Student: A phenylalanine sits midway along the final helix of the target, DNA-directed RNA polymerase subunit Rpo11 from a Thermoproteota archaeon. How does our minibinder meet it?

The target: MEIIVKERTENSLLLTFKGIDLGFLYLLARELLENKNVTNAWARKPHFLIDEVEFFIATKEEDPLKIIDEKIKEIQNKFLKLKKDIEKIAKI

The starting binder: DDDDLIEEFEEIAKEMASALKEILENGSEEAVKELLKKMDEAQEIIKNKDLPVLVRLHMMLFLFETMADAKGDDDKEEKYKFLAEFFKNN

In silico complex, binder last:
Amino acid sequence: MEIIVKERTENSLLLTFKGIDLGFLYLLARELLENKNVTNAWARKPHFLIDEVEFFIATKEEDPLKIIDEKIKEIQNKFLKLKKDIEKIAKI
Amino acid sequence: DDDDLIEEFEEIAKEMASALKEILENGSEEAVKELLKKMDEAQEIIKNKDLPVLVRLHMMLFLFETMADAKGDDDKEEKYKFLAEFFKNN
Repeated sequence: MEIIVKERTENSLLLTFKGIDLGFLYLLARELLENKNVTNAWARKPHFLIDEVEFFIATKEEDPLKIIDEKIKEIQNKFLKLKKDIEKIAKI
Repeated sequence: DDDDLIEEFEEIAKEMASALKEILENGSEEAVKELLKKMDEAQEIIKNKDLPVLVRLHMMLFLFETMADAKGDDDKEEKYKFLAEFFKNN
């Protein structure tokens, strides 16, 4: 998987992904839209035969990378909770 | 080098996926221990505050895609359910 920054402003970020399914980035965009600072987010595949997905996020005031970082930290916390739940089931 | 750390993380993610598949197919206690060990290794890499946001995004997306493939195989609905669990707000 590869991530390339195509365009970045103070309040927007356009990324190109290679090696990831479009559906995963659709889910990410929809979850980011629930953040009240996110004004727009979408993913699209410019050509169905090319391994390339474009991903866009726009915000009111915050840096889009900060919004992504917050989402990553939230996901990391869920990952830690899953590990603890597995430990309990395995009685380790 | 961030590329070397990404490759290390991707290998850990593949080992986690293999362990998950073994758990689902055979219920292996050894595979559960291996999964937990690899989850710890992955977490230690991702906790690194010096990693750029997009590098950590790469790592997390690769991990969850790889784990979802192991859980759902070619069943897209199951893969999206798995990912939705981690992407949803509470």

Tutor: That is target F79, touched by binder helices 1, 2 and 3. Helices 3 and 4 also cover the hydrophobic surface around target F24. Every structure and binding effect here is a computational prediction, not a measurement.

Student: Binder R56 pairs with target D69, Y80 hydrogen-bonds to target D21, and A84 grazes target L27. Is predicted binding gained or reduced with R56->K + Y80->W + A84->F?

Tutor: Neither; it's about unchanged. Lysine keeps the salt bridge. Tryptophan loses the hydrogen bond while phenylalanine settles against L27, perhaps an even trade. The start remains the running best.

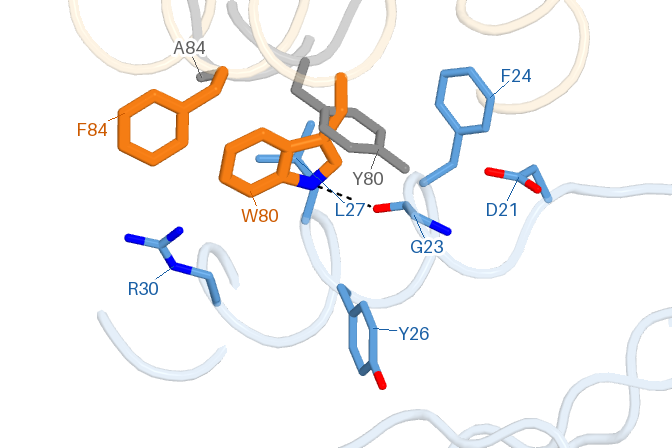
Y80->W and A84->F near target D21, G23 and L27, with old side chains gray, new ones orange and target residues blue. These views use one predicted model apiece and draw its polar contacts as dashes; only those that persist from model to model count as bonds in the text.

Student: Binder V53 touches target I68, E65 meets target I20 and F24, and F87 lies against target L27, L28 and I75. Would V53->R + E65->M + F87->R help or hurt the predicted interaction?

Tutor: Hurt, badly. The arginines form salt bridges with target D69, E31 and E34, but these apparently cannot repay the lost hydrophobic contacts.

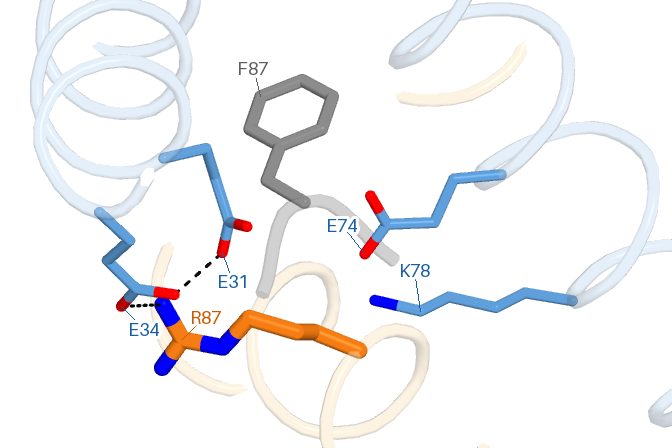
F87->R near target E31 and E34, with the old binder overlaid on the new pose.

Student: Binder L61 nestles among target M1, F17 and I20; L63 touches target F79, and F86 target K78 and L82. Does L61->Y + L63->A + F86->E enhance predicted affinity?

Tutor: No, it's greatly diminished. No reliable bound arrangement emerges, so contacts can't tell us why.

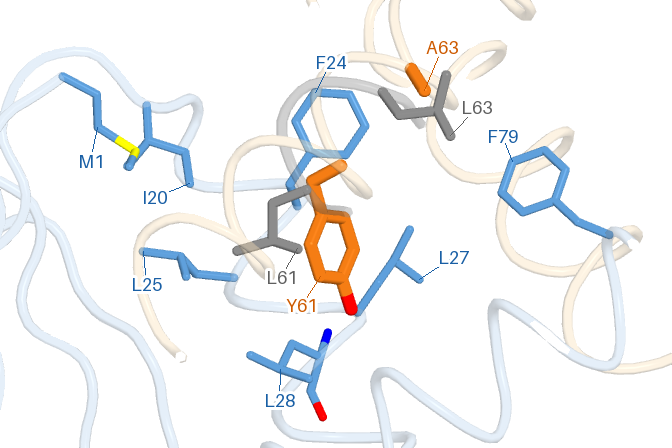
L61->Y and L63->A with target M1, I20 and F79.

Student: Binder D40 pairs with target K83, and Q43 rests on target F79. Is predicted binding preserved with D40->Q + Q43->K?

Tutor: No, it's sharply reduced. The salt bridge goes, and position 43 and binder M16 both leave F79. Lysine may suit that hydrophobic patch poorly.

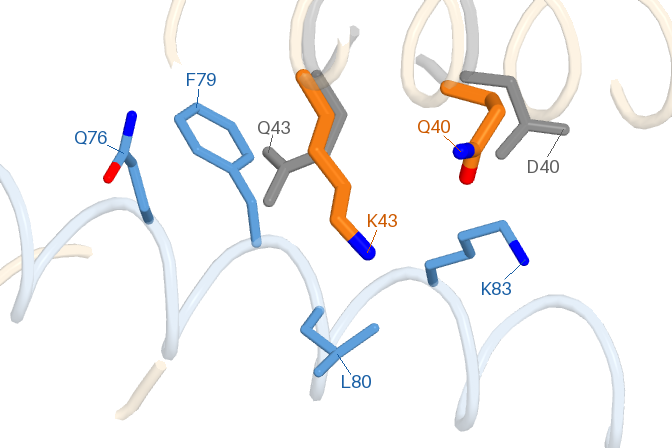
D40->Q and Q43->K near target F79 and K83.

Student: Binder I46 touches target Q76, L63 meets target F79, and E85 brushes target K78. With I46->Y + L63->Y + E85->Q, should we expect improvement?

Tutor: No, expect a decline. Y46 adds target I72 and Y63 keeps F79, but binder F86 loses target L82. The cause is unclear.

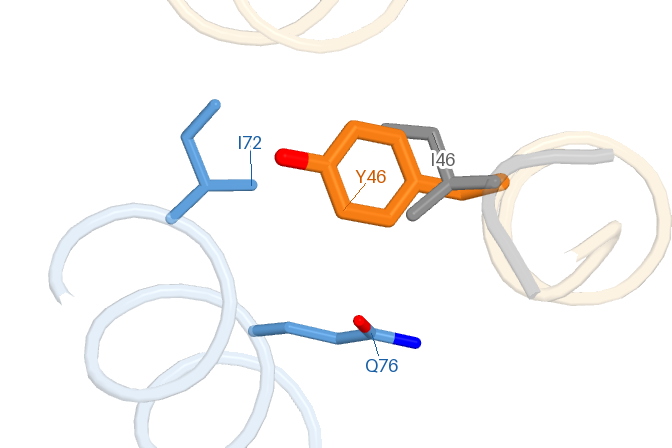
I46->Y beside target I72 and Q76.

Student: Binder V32 skims target I86 and A90, while F87 sits among target L27, L28 and I75. Is computed binding gained or reduced with V32->E + F87->Y?

Tutor: Neither, really. E32 contacts A90, and tyrosine adds a hydrogen bond to target F24's backbone. It keeps the ring's contacts, which may explain the tolerance.

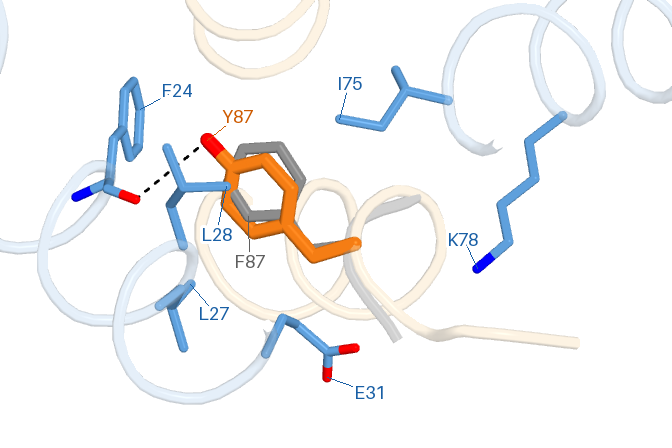
F87->Y among target F24, L27, L28 and I75.

Student: Binder M39 spans target F79, L82, K83 and I86, and N90 hardly reaches target K78. Would M39->D + N90->W help or hurt in the model?

Tutor: Hurt, severely. Tryptophan gains K78 and L82, but aspartate scarcely reaches the target. A short, charged side chain probably cannot fill methionine's greasy seat.

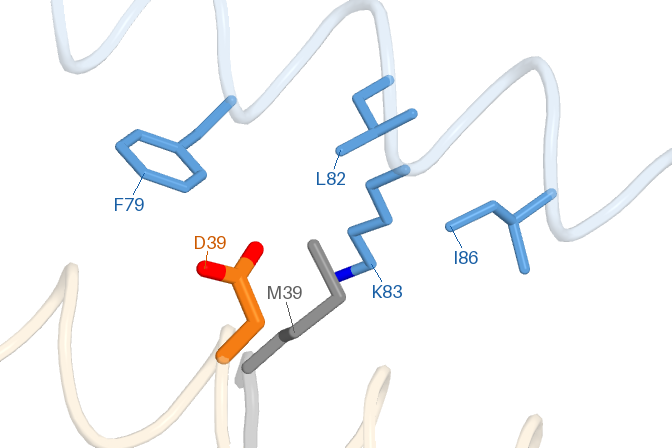
M39->D facing target F79, L82, K83 and I86.

Student: Binder L36 contacts target I86 and E87, beside D40's salt bridge. Does L36->F + D40->Y show enhanced predicted affinity?

Tutor: No, much diminished. F36 adds target K83, but Y40 finds no stable partner, and binder M39 loses target L82 and K83. The rings may crowd helix 2 out of position.

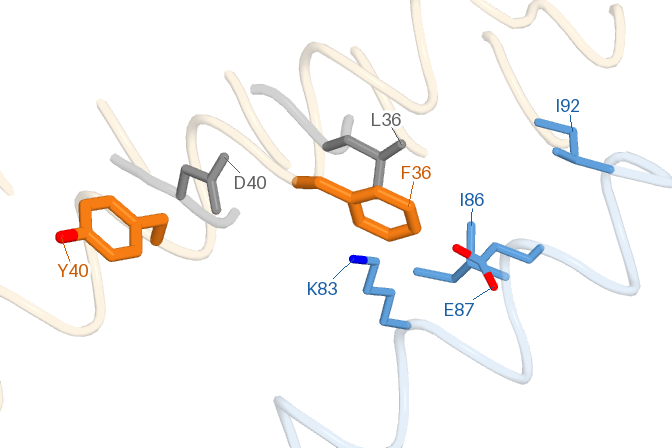
L36->F and D40->Y near target K83, I86 and E87.

Student: Binder M39 lies by target F79, L54 against target L15 and L65, and E65 against target I20 and F24. Is modelled binding preserved with M39->A + L54->E + E65->F?

Tutor: No, it falls steeply, leaving no trustworthy complex to inspect. Removing hydrophobic side chains from separate patches is a plausible cause.

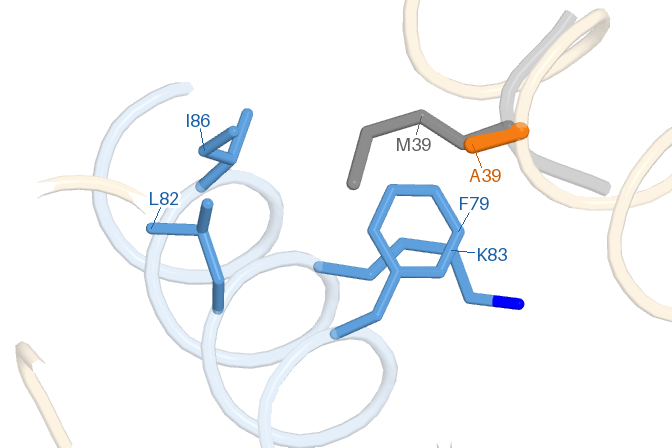
M39->A with target F79, L82, K83 and I86.

Student: Binder D40 pairs with target K83, and F87 contacts target L27, L28, E31 and I75. Should we expect improvement from D40->G + F87->L?

Tutor: Yes, improvement is expected, making this the running best. Leucine keeps E31 and I75 and bonds through its backbone to target K78, while binder A68 reaches target F24. Smaller residues may let the helices settle; the salt bridge seems dispensable.

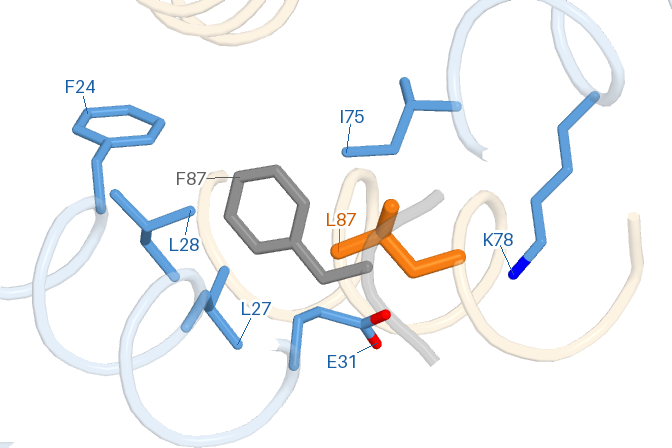
F87->L near target E31, I75 and K78.

Student: On that design, binder F64 touches target I75, and L83 covers target F24 and L27. Is predicted binding gained or reduced with F64->R + L83->V?

Tutor: Reduced. Arginine keeps I75 and pairs with target E31, but valine only grazes F24. Thinner hydrophobic cover probably outweighs the new charge pair.

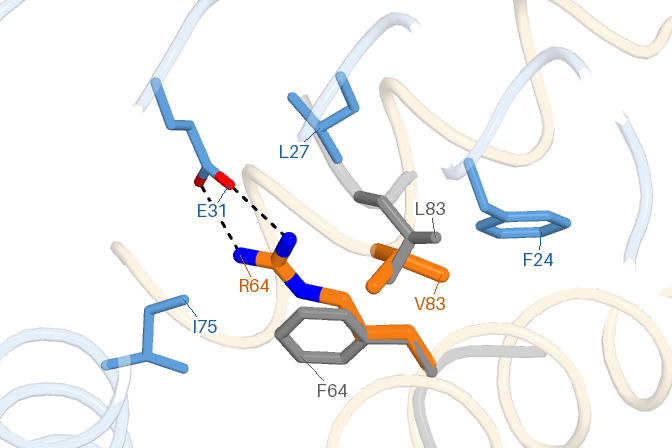
F64->R and L83->V near target F24, L27, E31 and I75.

Student: Binder Q43 touches target F79, I46 meets target Q76, and loop residue K49 has no lasting partner. Would Q43->F + I46->W + K49->E help or hurt predicted binding?

Tutor: Help, and we carry them all forward. F43 covers target Q76, F79 and L80; W46 spreads over target I72, I75, Q76 and F79; E49 forms a salt bridge with target K73. Broader burial and matched charge may both contribute.

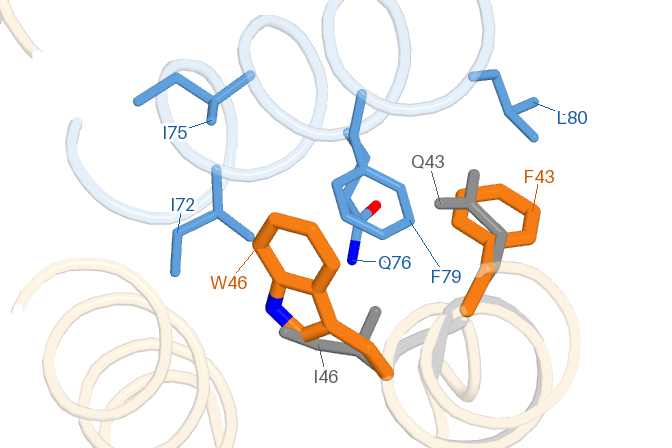
Q43->F and I46->W against target I72, I75, Q76, F79 and L80.

Student: Binder L36 touches target K83, I86 and E87; M60, target I72 and I75; L87, target E31 and I75. Does L36->E + M60->F + L87->F enhance computed affinity over the running best?

Tutor: No, it's diminished. F87 keeps leucine's contacts, but F60 loses I72. E36 pairs with K83 yet sits near E87, whose like charge may repel it.

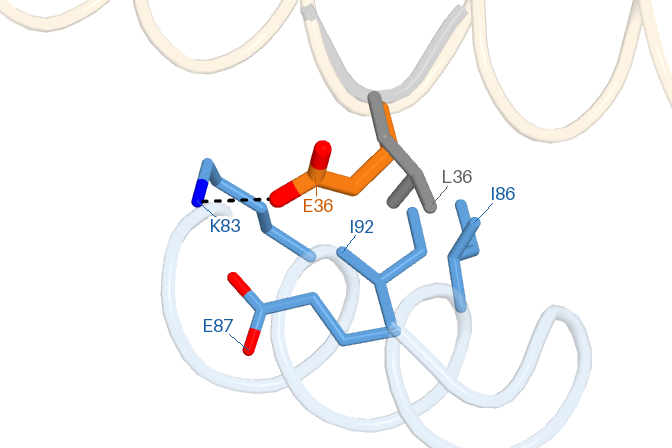
L36->E near target K83, I86 and E87.

Student: Binder L36 lies against target I86, binder K71 makes no persistent contact, and N89 brushes target K78. Is predicted binding preserved with L36->A + K71->Y + N89->S?

Tutor: Preserved and improved, so this becomes the running best. Alanine makes little contact, but binder L35 and M39 now reach I86, perhaps given more room. S89 forms a backbone hydrogen bond with K78, while Y71 stays unengaged.

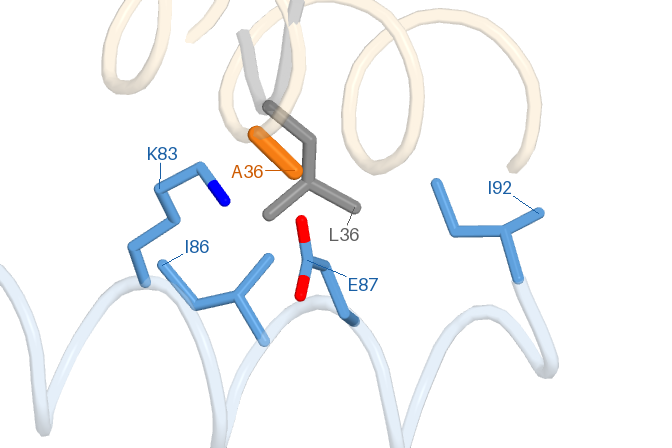
L36->A near target K83, I86 and E87.

Student: Binder M39 spans target F79 through I86, and E65 touches target I20 and F24. Should we expect improvement from M39->L + E65->D?

Tutor: No, expect a decline. Leucine misses F79 and I86, while aspartate loses I20 and sits near negatively charged target D21. Even conservative mutations may sacrifice needed reach.

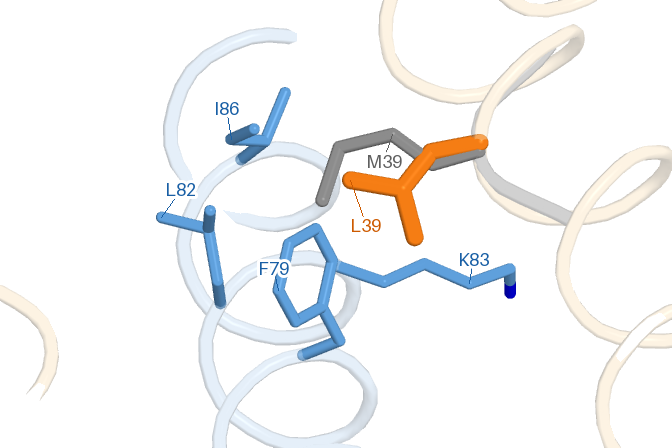
M39->L facing target F79, L82, K83 and I86.

Student: Binder K33 touches target I92; L61, target M1, F17, I20 and L25; L83, target F24 and L27. Is modelled binding gained or reduced with K33->Y + L61->I + L83->K?

Tutor: Reduced. Tyrosine keeps I92, isoleucine trades L25 for F24, and lysine loses L27. Leucine's shape may fit both hydrophobic spots better.

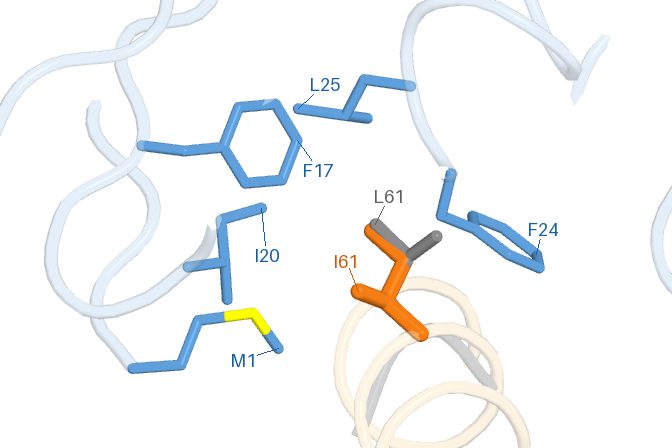
L61->I among target M1, F17, I20, F24 and L25.

Student: Binder M39 and W46 flank target F79, and H58 touches target M1. Would M39->A + W46->I + H58->Q help or hurt the predicted interaction?

Tutor: Hurt, greatly. Glutamine bonds to M1's backbone, but alanine hardly touches F79, isoleucine keeps only target Q76, and binder F43 loses F79. Uncovering that ring probably explains much of the drop.

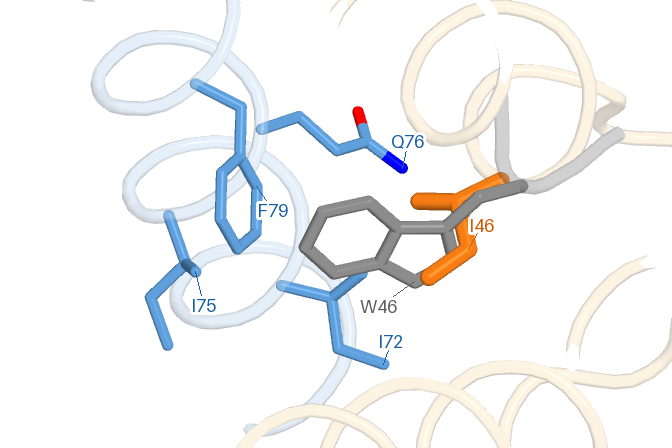
W46->I near target I72, I75, Q76 and F79.

Student: Which design comes out best overall?

Tutor: The one carrying L36->A + D40->G + Q43->F + I46->W + K49->E + K71->Y + F87->L + N89->S. It is predicted to bind far better than the start, with a confidently modelled interface.

Its sequence: DDDDLIEEFEEIAKEMASALKEILENGSEEAVKELAKKMGEAFEIWKNEDLPVLVRLHMMLFLFETMADAYGDDDKEEKYKFLAEFLKSN

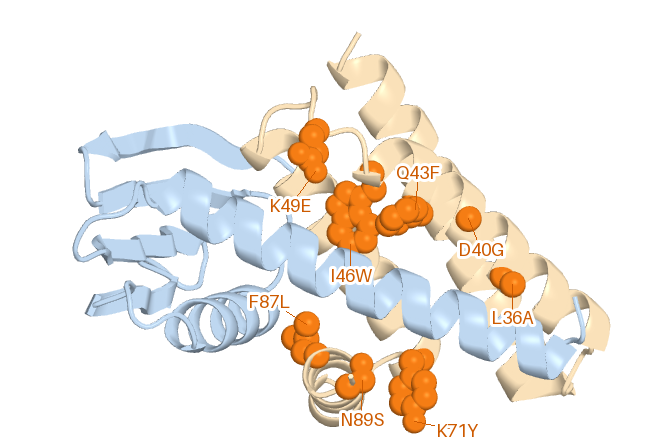
The whole final complex, with the target pale blue, the binder pale orange and side chains changed from the start as orange spheres.

Student: What does this target want from a binder?

Tutor: Mutations always come in groups, so individual credit is uncertain. The predictions favor enclosing target F79 with binder M39's long, flexible side chain and aromatic F43 and W46. They favor hydrophobic L54, L57, M60, L61 and F64 along binder helix 3, E65's reach toward target I20, and leucines at binder 83 and 87 facing target F24 and I75. Binder positions 36 and 40 do best small, while R56 and E49 complement target D69 and K73.

The predictions argue against shortening binder 39, crowding 36 and 40 with rings, placing acids beside target D21 or E87, and trading hydrophobic contact for salt bridges.